# Designing a minibinder against N-acetylneuraminate epimerase

Our target was N-acetylneuraminate epimerase from Flavobacteriales.

Target sequence: MSLKTKLFLLSLFGFCLASAQTLNFKHLADMSTRRGAISSAIVGDNIYVSNGYKDTDGYANFIEKYSIKDNRWSIINSSLVPKRFANSETYDNKIYIFNGWGNSHLEIVDLETHKIKKGAVNRAYTGNAGSAIHNGKIYTFGGSGLNNAAITVFSDRFQYYDIASDTWHPLPNMPNAREARGKIVNDKLYVIGGFNGTSSRLVNVFDLNKNQWTEQYTMPAAISGHSLAVSGNKIFIAGGYNNQTFLAYFDTETNKLHRLSSNMIPRRHAAAEIYNNKLYIMGGSTASSTKSAIKSIQVADIGEEVLSAK

Starting binder: MPKILEDPKVLFLFFQLRDIMDEVGIPYYKGKLSKDEIKTVLETAADEGYDYKLSRRILKEIFQ

Here is the predicted structure of the unmutated complex.
């Protein structure tokens, strides 16, 4: 074996080790309040964070704006119903806030006036559900609620809210009842991981064009308490109950999970957003007690090698 | 829904007690708790500064 061949093979081994991509997070300005089980939405270069449990008594009744440009938080409204494990989605310069334990309200925040109005009540609300928006419809799935004896029941419910008509509509139930997170990519809803007494390895895929659950994949890791953000065909998965520094992306073209290394601080029940090829992770907690809630937001460049990977 | 949980302050504490169950490795989603499990949750809740009397009432009414 020639010296050039040995050096080439050593270069390949170094490249293979370096191909375990590392995202380097840096801290940004703190949120106003230590909060977990928050919901987020992004509009332009502003991230909006709503509700959540706090390190003090009660749940947050406010929505904060993070200006990416200014690295600054400001509270834009403090009159939300207090809740944890709610969802939020954005459409037409509004934030739709729904679900959460103990609350069936749909609240709509106008991002120009900062005023709140109420939308149609969701009689089948849950907490710790997933959501995604597509073509003026807000999809929500899974979660948990309480039965008449106040015992936890995991939900397989799937439904959408039609923004134009202000109405809720049922969809075919999920194949597996669980608290869940999900994102829509190329007209398919990907429900990734979750919890129903144990953390899930499942990825369930709903085809929005066929109106059917069509695919199921099993990840090599069980994931719950995580947050999701999308870039192109990649769904980034950050934090979690079992591994609070977990970082990966699910590639919707290959249906495979790709682990990433990072210096992200430990988090469960955080929120994630992607803007301009940067991954933002905010809030959450470090233990089961809400007193462990954090106010940190971190950002990392995703990097071209990850963005272009197939 | 049990009437005790109609008060928002009580409902808040109920969910905090579920978080404490998770903290100490007691599955809140399996239904009723043993006397020893209730004692463990109640002692942990008191150590974390939650209302002892109300916590005990919730645990007994919901989980016993």
């Amino acid at each position: 074996m020639s010296l050039k061949t040995k050096l080439f093979l050593l270069s390949l081994f170094g490249f293979c080790l370096a191909s375990a991509q590392t995202l380097n997070f840096k801290h940004l300005a703190d949120m106003s309040t230590r909060r977990g089980a928050i919901s987020s939405a992004i509009v332009g270069d502003n991230i909006y964070v709503s509700n959540g449990y706090k390190d003090t008594d009660g749940y947050a009744n406010f929505i904060e704006k993070y200006s990416i440009k200014d690295n600054r938080w400001s509270i834009i409204n403090s009159s939300l119903v207090p809740k944890r494990f709610a969802n939020s989605e954005t459409y037409d310069n509004k934030i739709y806030i729904f679900n959460g334990w103990g609350n069936s309200h749909l609240e709509i925040v106008d991002l120009e006036t900062h005023k709140i109005k109420k939308g149609a009540v969701n009689r089948a609300y849950t907490g710790n559900a997933g959501s995604a928006i597509h073509n003026g419809k807000i999809y929500t799935f899974g979660g948990s609620g309480l039965n008449n004896a106040a015992i936890t029941v995991f939900s397989d419910r799937f439904q959408y809210y039609d923004i134009a008509s202000d109405t809720w509509h049922p969809l075919p139930n999920m194949p597996n009842a669980r608290e869940a997170r999900g994102k829509i990519v190329n007209d398919k809803l990907y429900v990734i991981g979750g919890f129903n007494g144990t953390s899930s390895r499942l990825v369930n895929v709903f085809d929005l064009n066929k109106n059917q659950w069509t695919e199921q994949y099993t990840m090599p890791a069980a994931i719950s308490g995580h947050s999701l953000a999308v870039s192109g065909n990649k769904i980034f998965i950050a934090g979690g109950y079992n591994n609070q520094t977990f970082l990966a992306y699910f590639d919707t073209e290959t249906n495979k999970l790709h682990r990433l290394s990072s210096n992200m601080i430990p988090r469960r029940h955080a929120a994630a957003e992607i803007y301009n090829n940067k991954l933002y992770i905010m809030g959450g907690s470090t233990a089961s007690s809400t007193k462990s809630a954090i106010k940190s937001i971190q950002v990392a460049d995703i990097g071209e090698e990850v963005l272009s990977a197939k | 829904m049990p009437k005790i949980l109609e008060d928002p302050k009580v409902l808040f504490l109920f969910f905090q007690l579920r978080d404490i169950m998770d903290e100490v490795g007691i599955p809140y989603y399996k239904g009723k708790l043993s006397k020893d499990e209730i004692k463990t949750v109640l002692e942990t809740a008191a150590d974390e500064g939650y209302d002892y009397k109300l916590s005990r009432r919730i645990l007994k009414e919901i989980f016993q």

Every structure and every effect on binding here was predicted by computer, not measured.

## 1. Positions 5 and 29

We begin in the binder's loops, with aspartate in place of Leu5 and leucine in place of Tyr29. The modelled interaction became far weaker, with no reliable binding arrangement. Leu5 had only grazed the target's Ala150, whereas Tyr29 had rested against the target's Thr152, Phe154, Phe195 and Gly197, hydrogen-bonding to that glycine's backbone. Losing the tyrosine was the likelier cause, though neither substitution was tested alone.

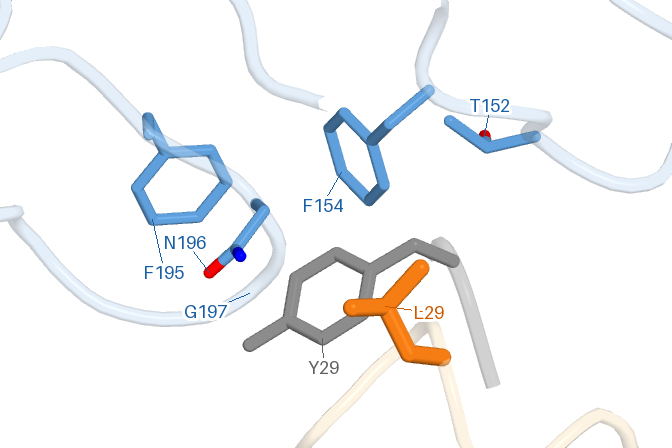
Leucine (orange) in place of Tyr29 (gray), with target residues including Phe154, Phe195 and Gly197 in blue. The close-ups each come from a single predicted structure, whose polar contacts are dashed; the text follows the consensus of the predictions, so the two can differ.

## 2. Positions 1 and 15

Next came asparagine in place of the N-terminal Met1 and isoleucine in place of Phe15, in helix 1. Again the modelled interaction weakened sharply, leaving the binder's placement uncertain. Met1 had lain against the target's Leu146, and Phe15 against its Trp101. Either lost hydrophobic contact could have mattered.

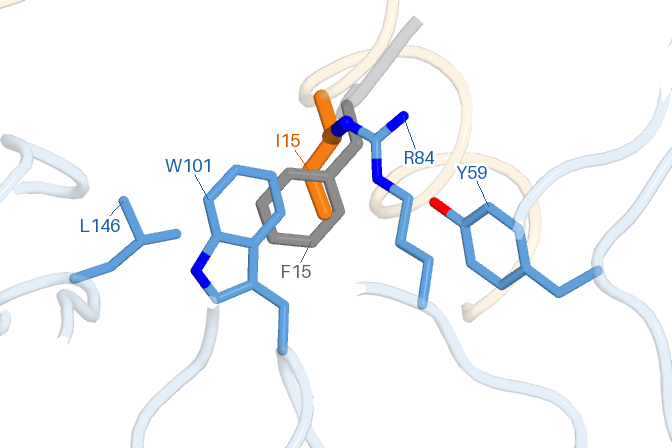
Isoleucine in place of Phe15, near the target's Trp101 and Arg84.

## 3. Position 23

Aspartate in place of Glu23, in helix 1, weakened the modelled interaction. The glutamate had hardly reached the target, while aspartate formed a salt bridge with the target's Arg268 and hydrogen bonds to its Ser288. However, the binder's Asp22 lost its hold on that serine, so the new contacts may have come at a neighbour's expense.

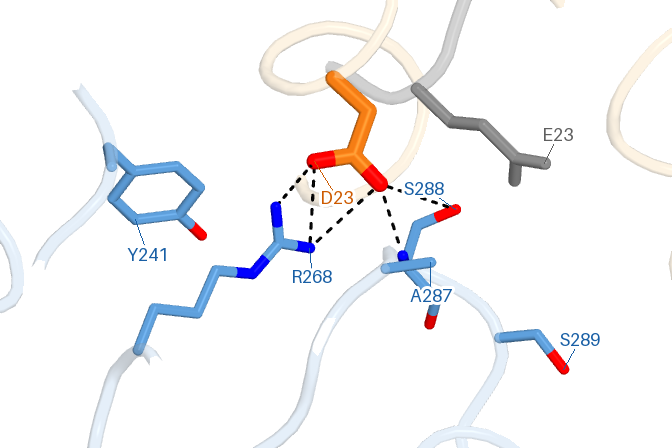
Aspartate in place of Glu23, near the target's Arg268 and Ser288.

## 4. Positions 23 and 62

With lysine in place of both Glu23 and Ile62, in helix 3, the modelled interaction was much weaker. Each lysine kept roughly its predecessor's contacts, but the binder's Met1 came away from the target's Leu146 and Asn148. Positive charge may have been unwelcome near the target's Arg268 or its nonpolar Ala150.

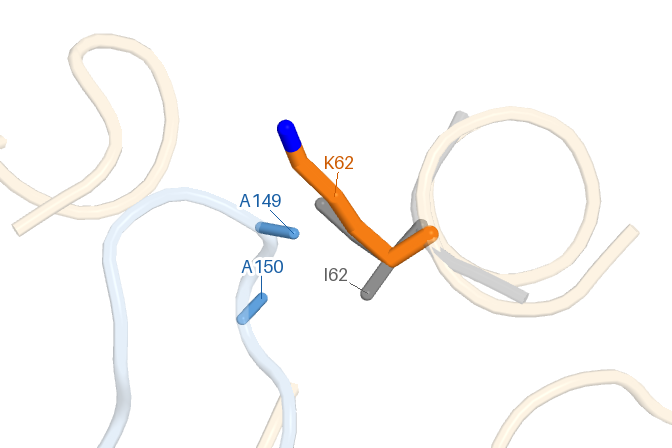
Lysine in place of Ile62, beside the target's Ala149 and Ala150.

## 5. Positions 15 and 18

Glutamine in place of Phe15 and threonine in place of Arg18, both in helix 1, left the modelled interaction essentially unchanged. Gln15 traded packing against the target's Trp101 for a hydrogen bond to its backbone, and Thr18 gave up arginine's bond to the target's Thr152. Apparently position 15 did not require a ring.

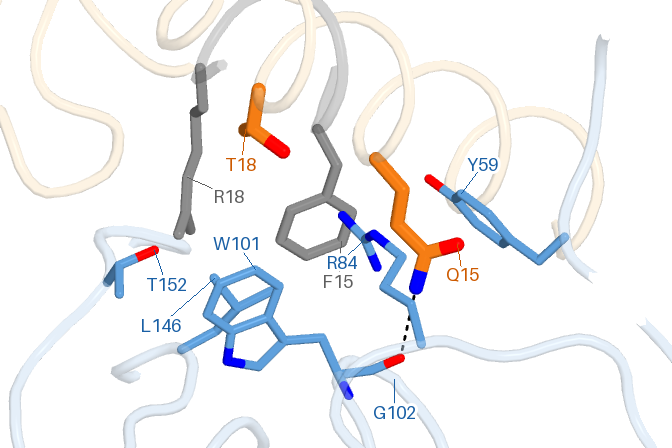
Glutamine in place of Phe15 and threonine in place of Arg18, near the target's Trp101 and Thr152.

## 6. Positions 14 and 15

Staying in helix 1, tyrosine in place of Phe14 and glutamate in place of Phe15 strengthened the modelled interaction, and this variant became the incumbent. Tyr14 still packed against the target's Leu146 and Ala150, and added a hydrogen bond to the alanine's backbone. Glu15 exchanged contact with the target's Trp101 for a hydrogen bond to its Tyr59 and a salt bridge with its Arg84. Both substitutions supplied polar partners, and either could have helped.

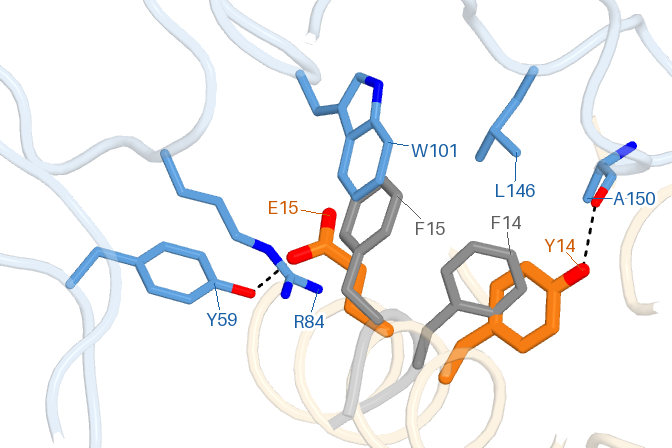
Tyrosine in place of Phe14 and glutamate in place of Phe15, with the target's Ala150, Tyr59 and Arg84.

## 7. Position 12

Glycine in place of Phe12 made the modelled interaction weaker than the incumbent's. The ring had covered the target's Gly58 and Tyr59, which glycine, lacking a side chain, could not do. Its flexibility may also have loosened helix 1.

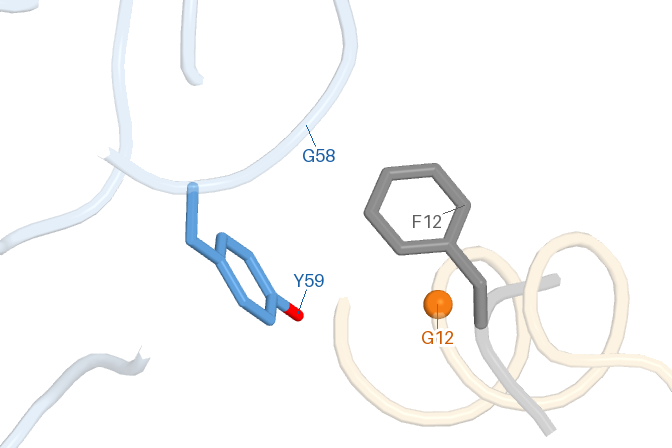
Glycine in place of Phe12, beside the target's Gly58 and Tyr59.

## 8. Position 18

With isoleucine in place of Arg18, the modelled interaction grew stronger, giving a new incumbent. Arginine had bonded to the target's Thr152 but sat close to its Arg84, positive beside positive. Isoleucine only brushed the target's Trp101, Leu146 and Thr152. Relief of repulsion plausibly contributed, outweighing the lost hydrogen bond and the loss of the binder's Glu15 salt bridge.

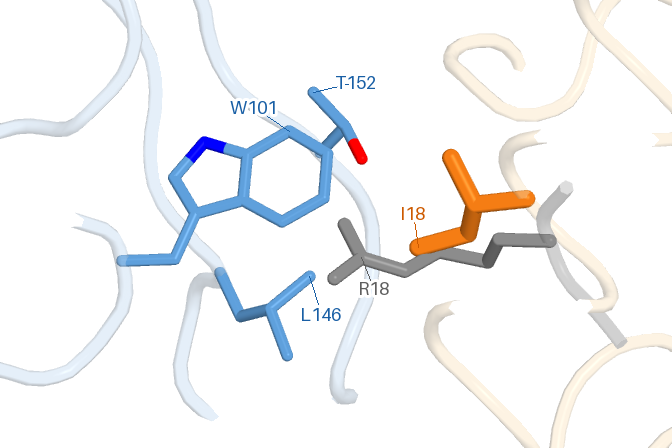
Isoleucine in place of Arg18, near the target's Trp101, Leu146 and Thr152.

## 9. Positions 18 and 42

Threonine in place of Ile18 and alanine in place of Leu42, in helix 2, left the modelled interaction far weaker. Thr18 lost isoleucine's light contacts, while neither residue at 42 touched the target consistently. Since Thr18 was tolerated in variant 5, trimming Leu42 may have disturbed the binder's own fold, but the contacts could not settle this.

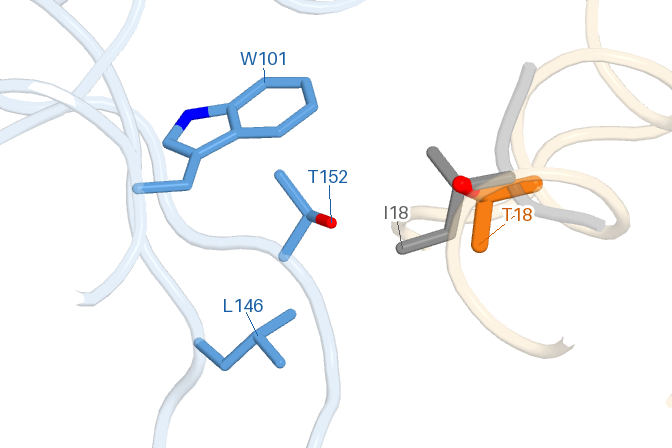
Threonine in place of Ile18, near the target's Trp101, Leu146 and Thr152.

## 10. Positions 22 and 62

Now consider arginine in place of Asp22, in helix 1, and valine in place of Ile62. The modelled interaction strengthened, and both were carried forward in the new incumbent. Aspartate had packed against and hydrogen-bonded to the target's Tyr241. The longer arginine lay against both that ring and the target's Phe195, and bonded to its Ser224, while the binder's Asp19 took over the tyrosine bond. Val62 simply kept contact with the target's Ala150. Arginine's affinity for aromatic faces made it the likelier contributor in the model, though it was not tested alone.

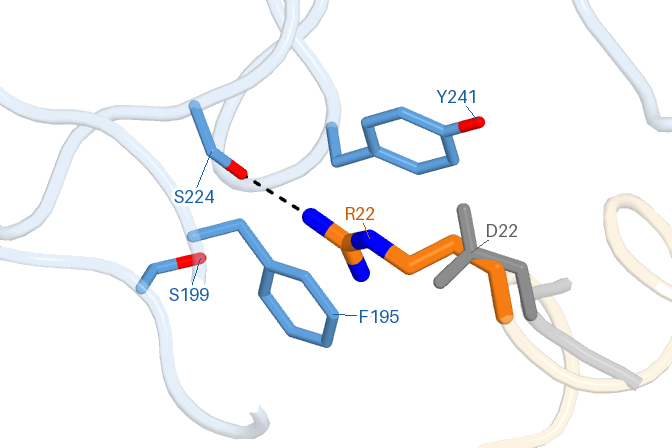
Arginine in place of Asp22, with the target's Phe195, Ser224 and Tyr241.

## 11. Position 31

Serine in place of Gly31, in a binder loop, made no appreciable difference to the modelled interaction. Both residues merely skimmed the target's Ile151, and the incumbent stayed.

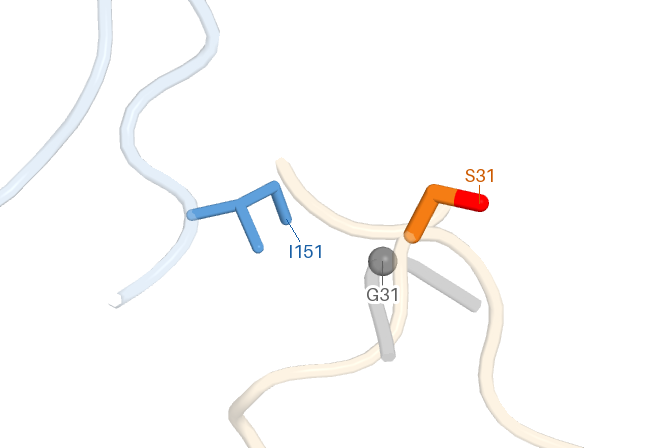
Serine in place of Gly31, beside the target's Ile151.

## 12. Positions 16 and 63

The modelled interaction held steady with methionine in place of Gln16, in helix 1, and leucine in place of Phe63, near the C-terminus. Met16 exchanged hydrogen bonds to the target's Arg84 and Ser288 for packing against its Thr290, and Leu63 drew back from the target's Ile151. The binder's Asp19 regained a salt bridge with that arginine, perhaps compensating. Neither substitution was kept.

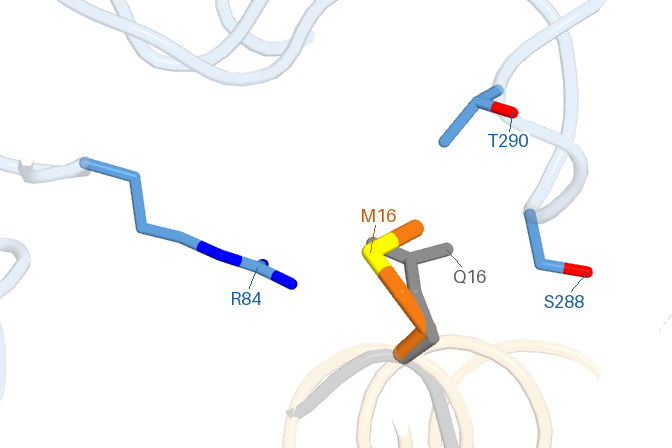
Methionine in place of Gln16, near the target's Arg84, Ser288 and Thr290.

## 13. Positions 14 and 31

Methionine in place of Tyr14 and leucine in place of Gly31 greatly weakened the modelled interaction. Met14 retained packing against the target's Leu146 and Ala150 but lost the backbone hydrogen bond, and Leu31 scarcely met the target's Ile151. The missing tyrosine or a bulky residue in the loop could have been responsible.

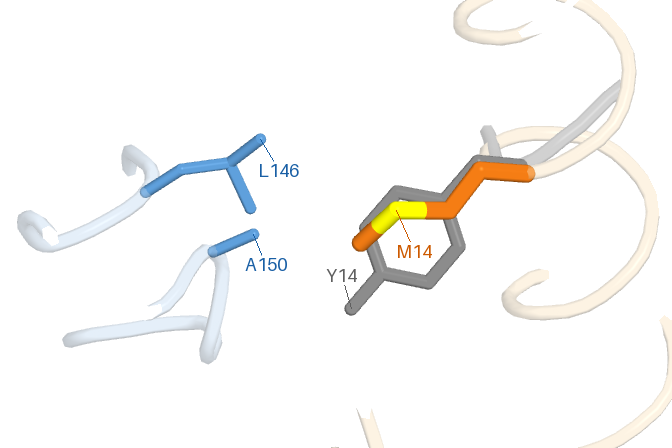
Methionine in place of Tyr14, beside the target's Leu146 and Ala150.

## 14. Positions 19 and 22

Tyrosine in place of Asp19 and aspartate in place of Arg22, both in helix 1, gave a much weaker modelled interaction. Tyr19 packed broadly, reaching the target's Tyr53, Phe85 and Trp101, but lost the bond to its Tyr241. Asp22 made only faint contact with the target's Phe195 and Tyr241, and the binder's Gln16 lost its hydrogen bonds. The added packing apparently could not offset these losses.

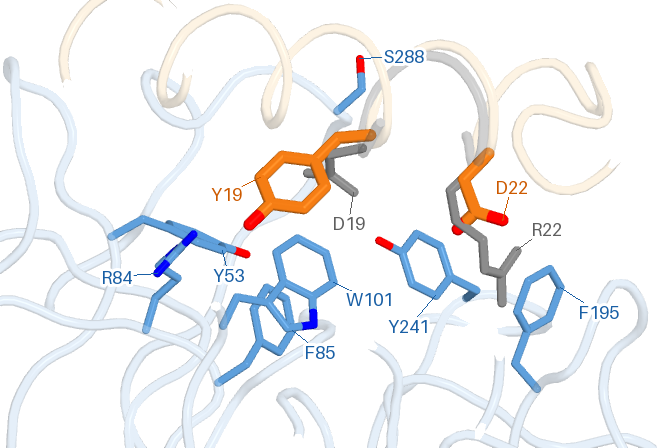
Tyrosine in place of Asp19 and aspartate in place of Arg22, with the target's Trp101, Phe195 and Tyr241.

## What this target wants

The best design was variant 10, carrying Tyr14, Glu15, Ile18, Arg22 and Val62. Its modelled interaction was far stronger than the starting binder's, and its interface was confidently predicted.

Final binder: MPKILEDPKVLFLYEQLIDIMREVGIPYYKGKLSKDEIKTVLETAADEGYDYKLSRRILKEVFQ

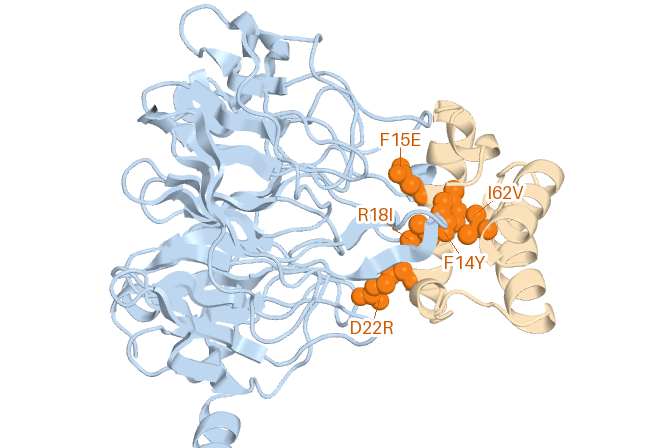
The final complex, with the target pale blue, the binder pale orange and the changed side chains as orange spheres.

The predictions favored an interface carried largely by helix 1. Single substitutions supported a ring at binder position 12 over the target's Gly58 and Tyr59, nonpolar isoleucine over arginine at 18, and glutamate over aspartate at 23.

Paired substitutions suggested, less firmly, tyrosine at 14 for the target's Leu146 and Ala150, a polar side chain at 15 near its Tyr59 and Arg84, aspartate at 19 for its Tyr241, and arginine at 22 across its Phe195 and Tyr241. Elsewhere in the binder, they favored keeping Met1, Tyr29 and Leu42, with a small residue at 31 and a nonpolar one at 62.

The predictions argued against positive charge near the target's Arg84, and possibly its Arg268, and against adding contacts that displace a neighbour's.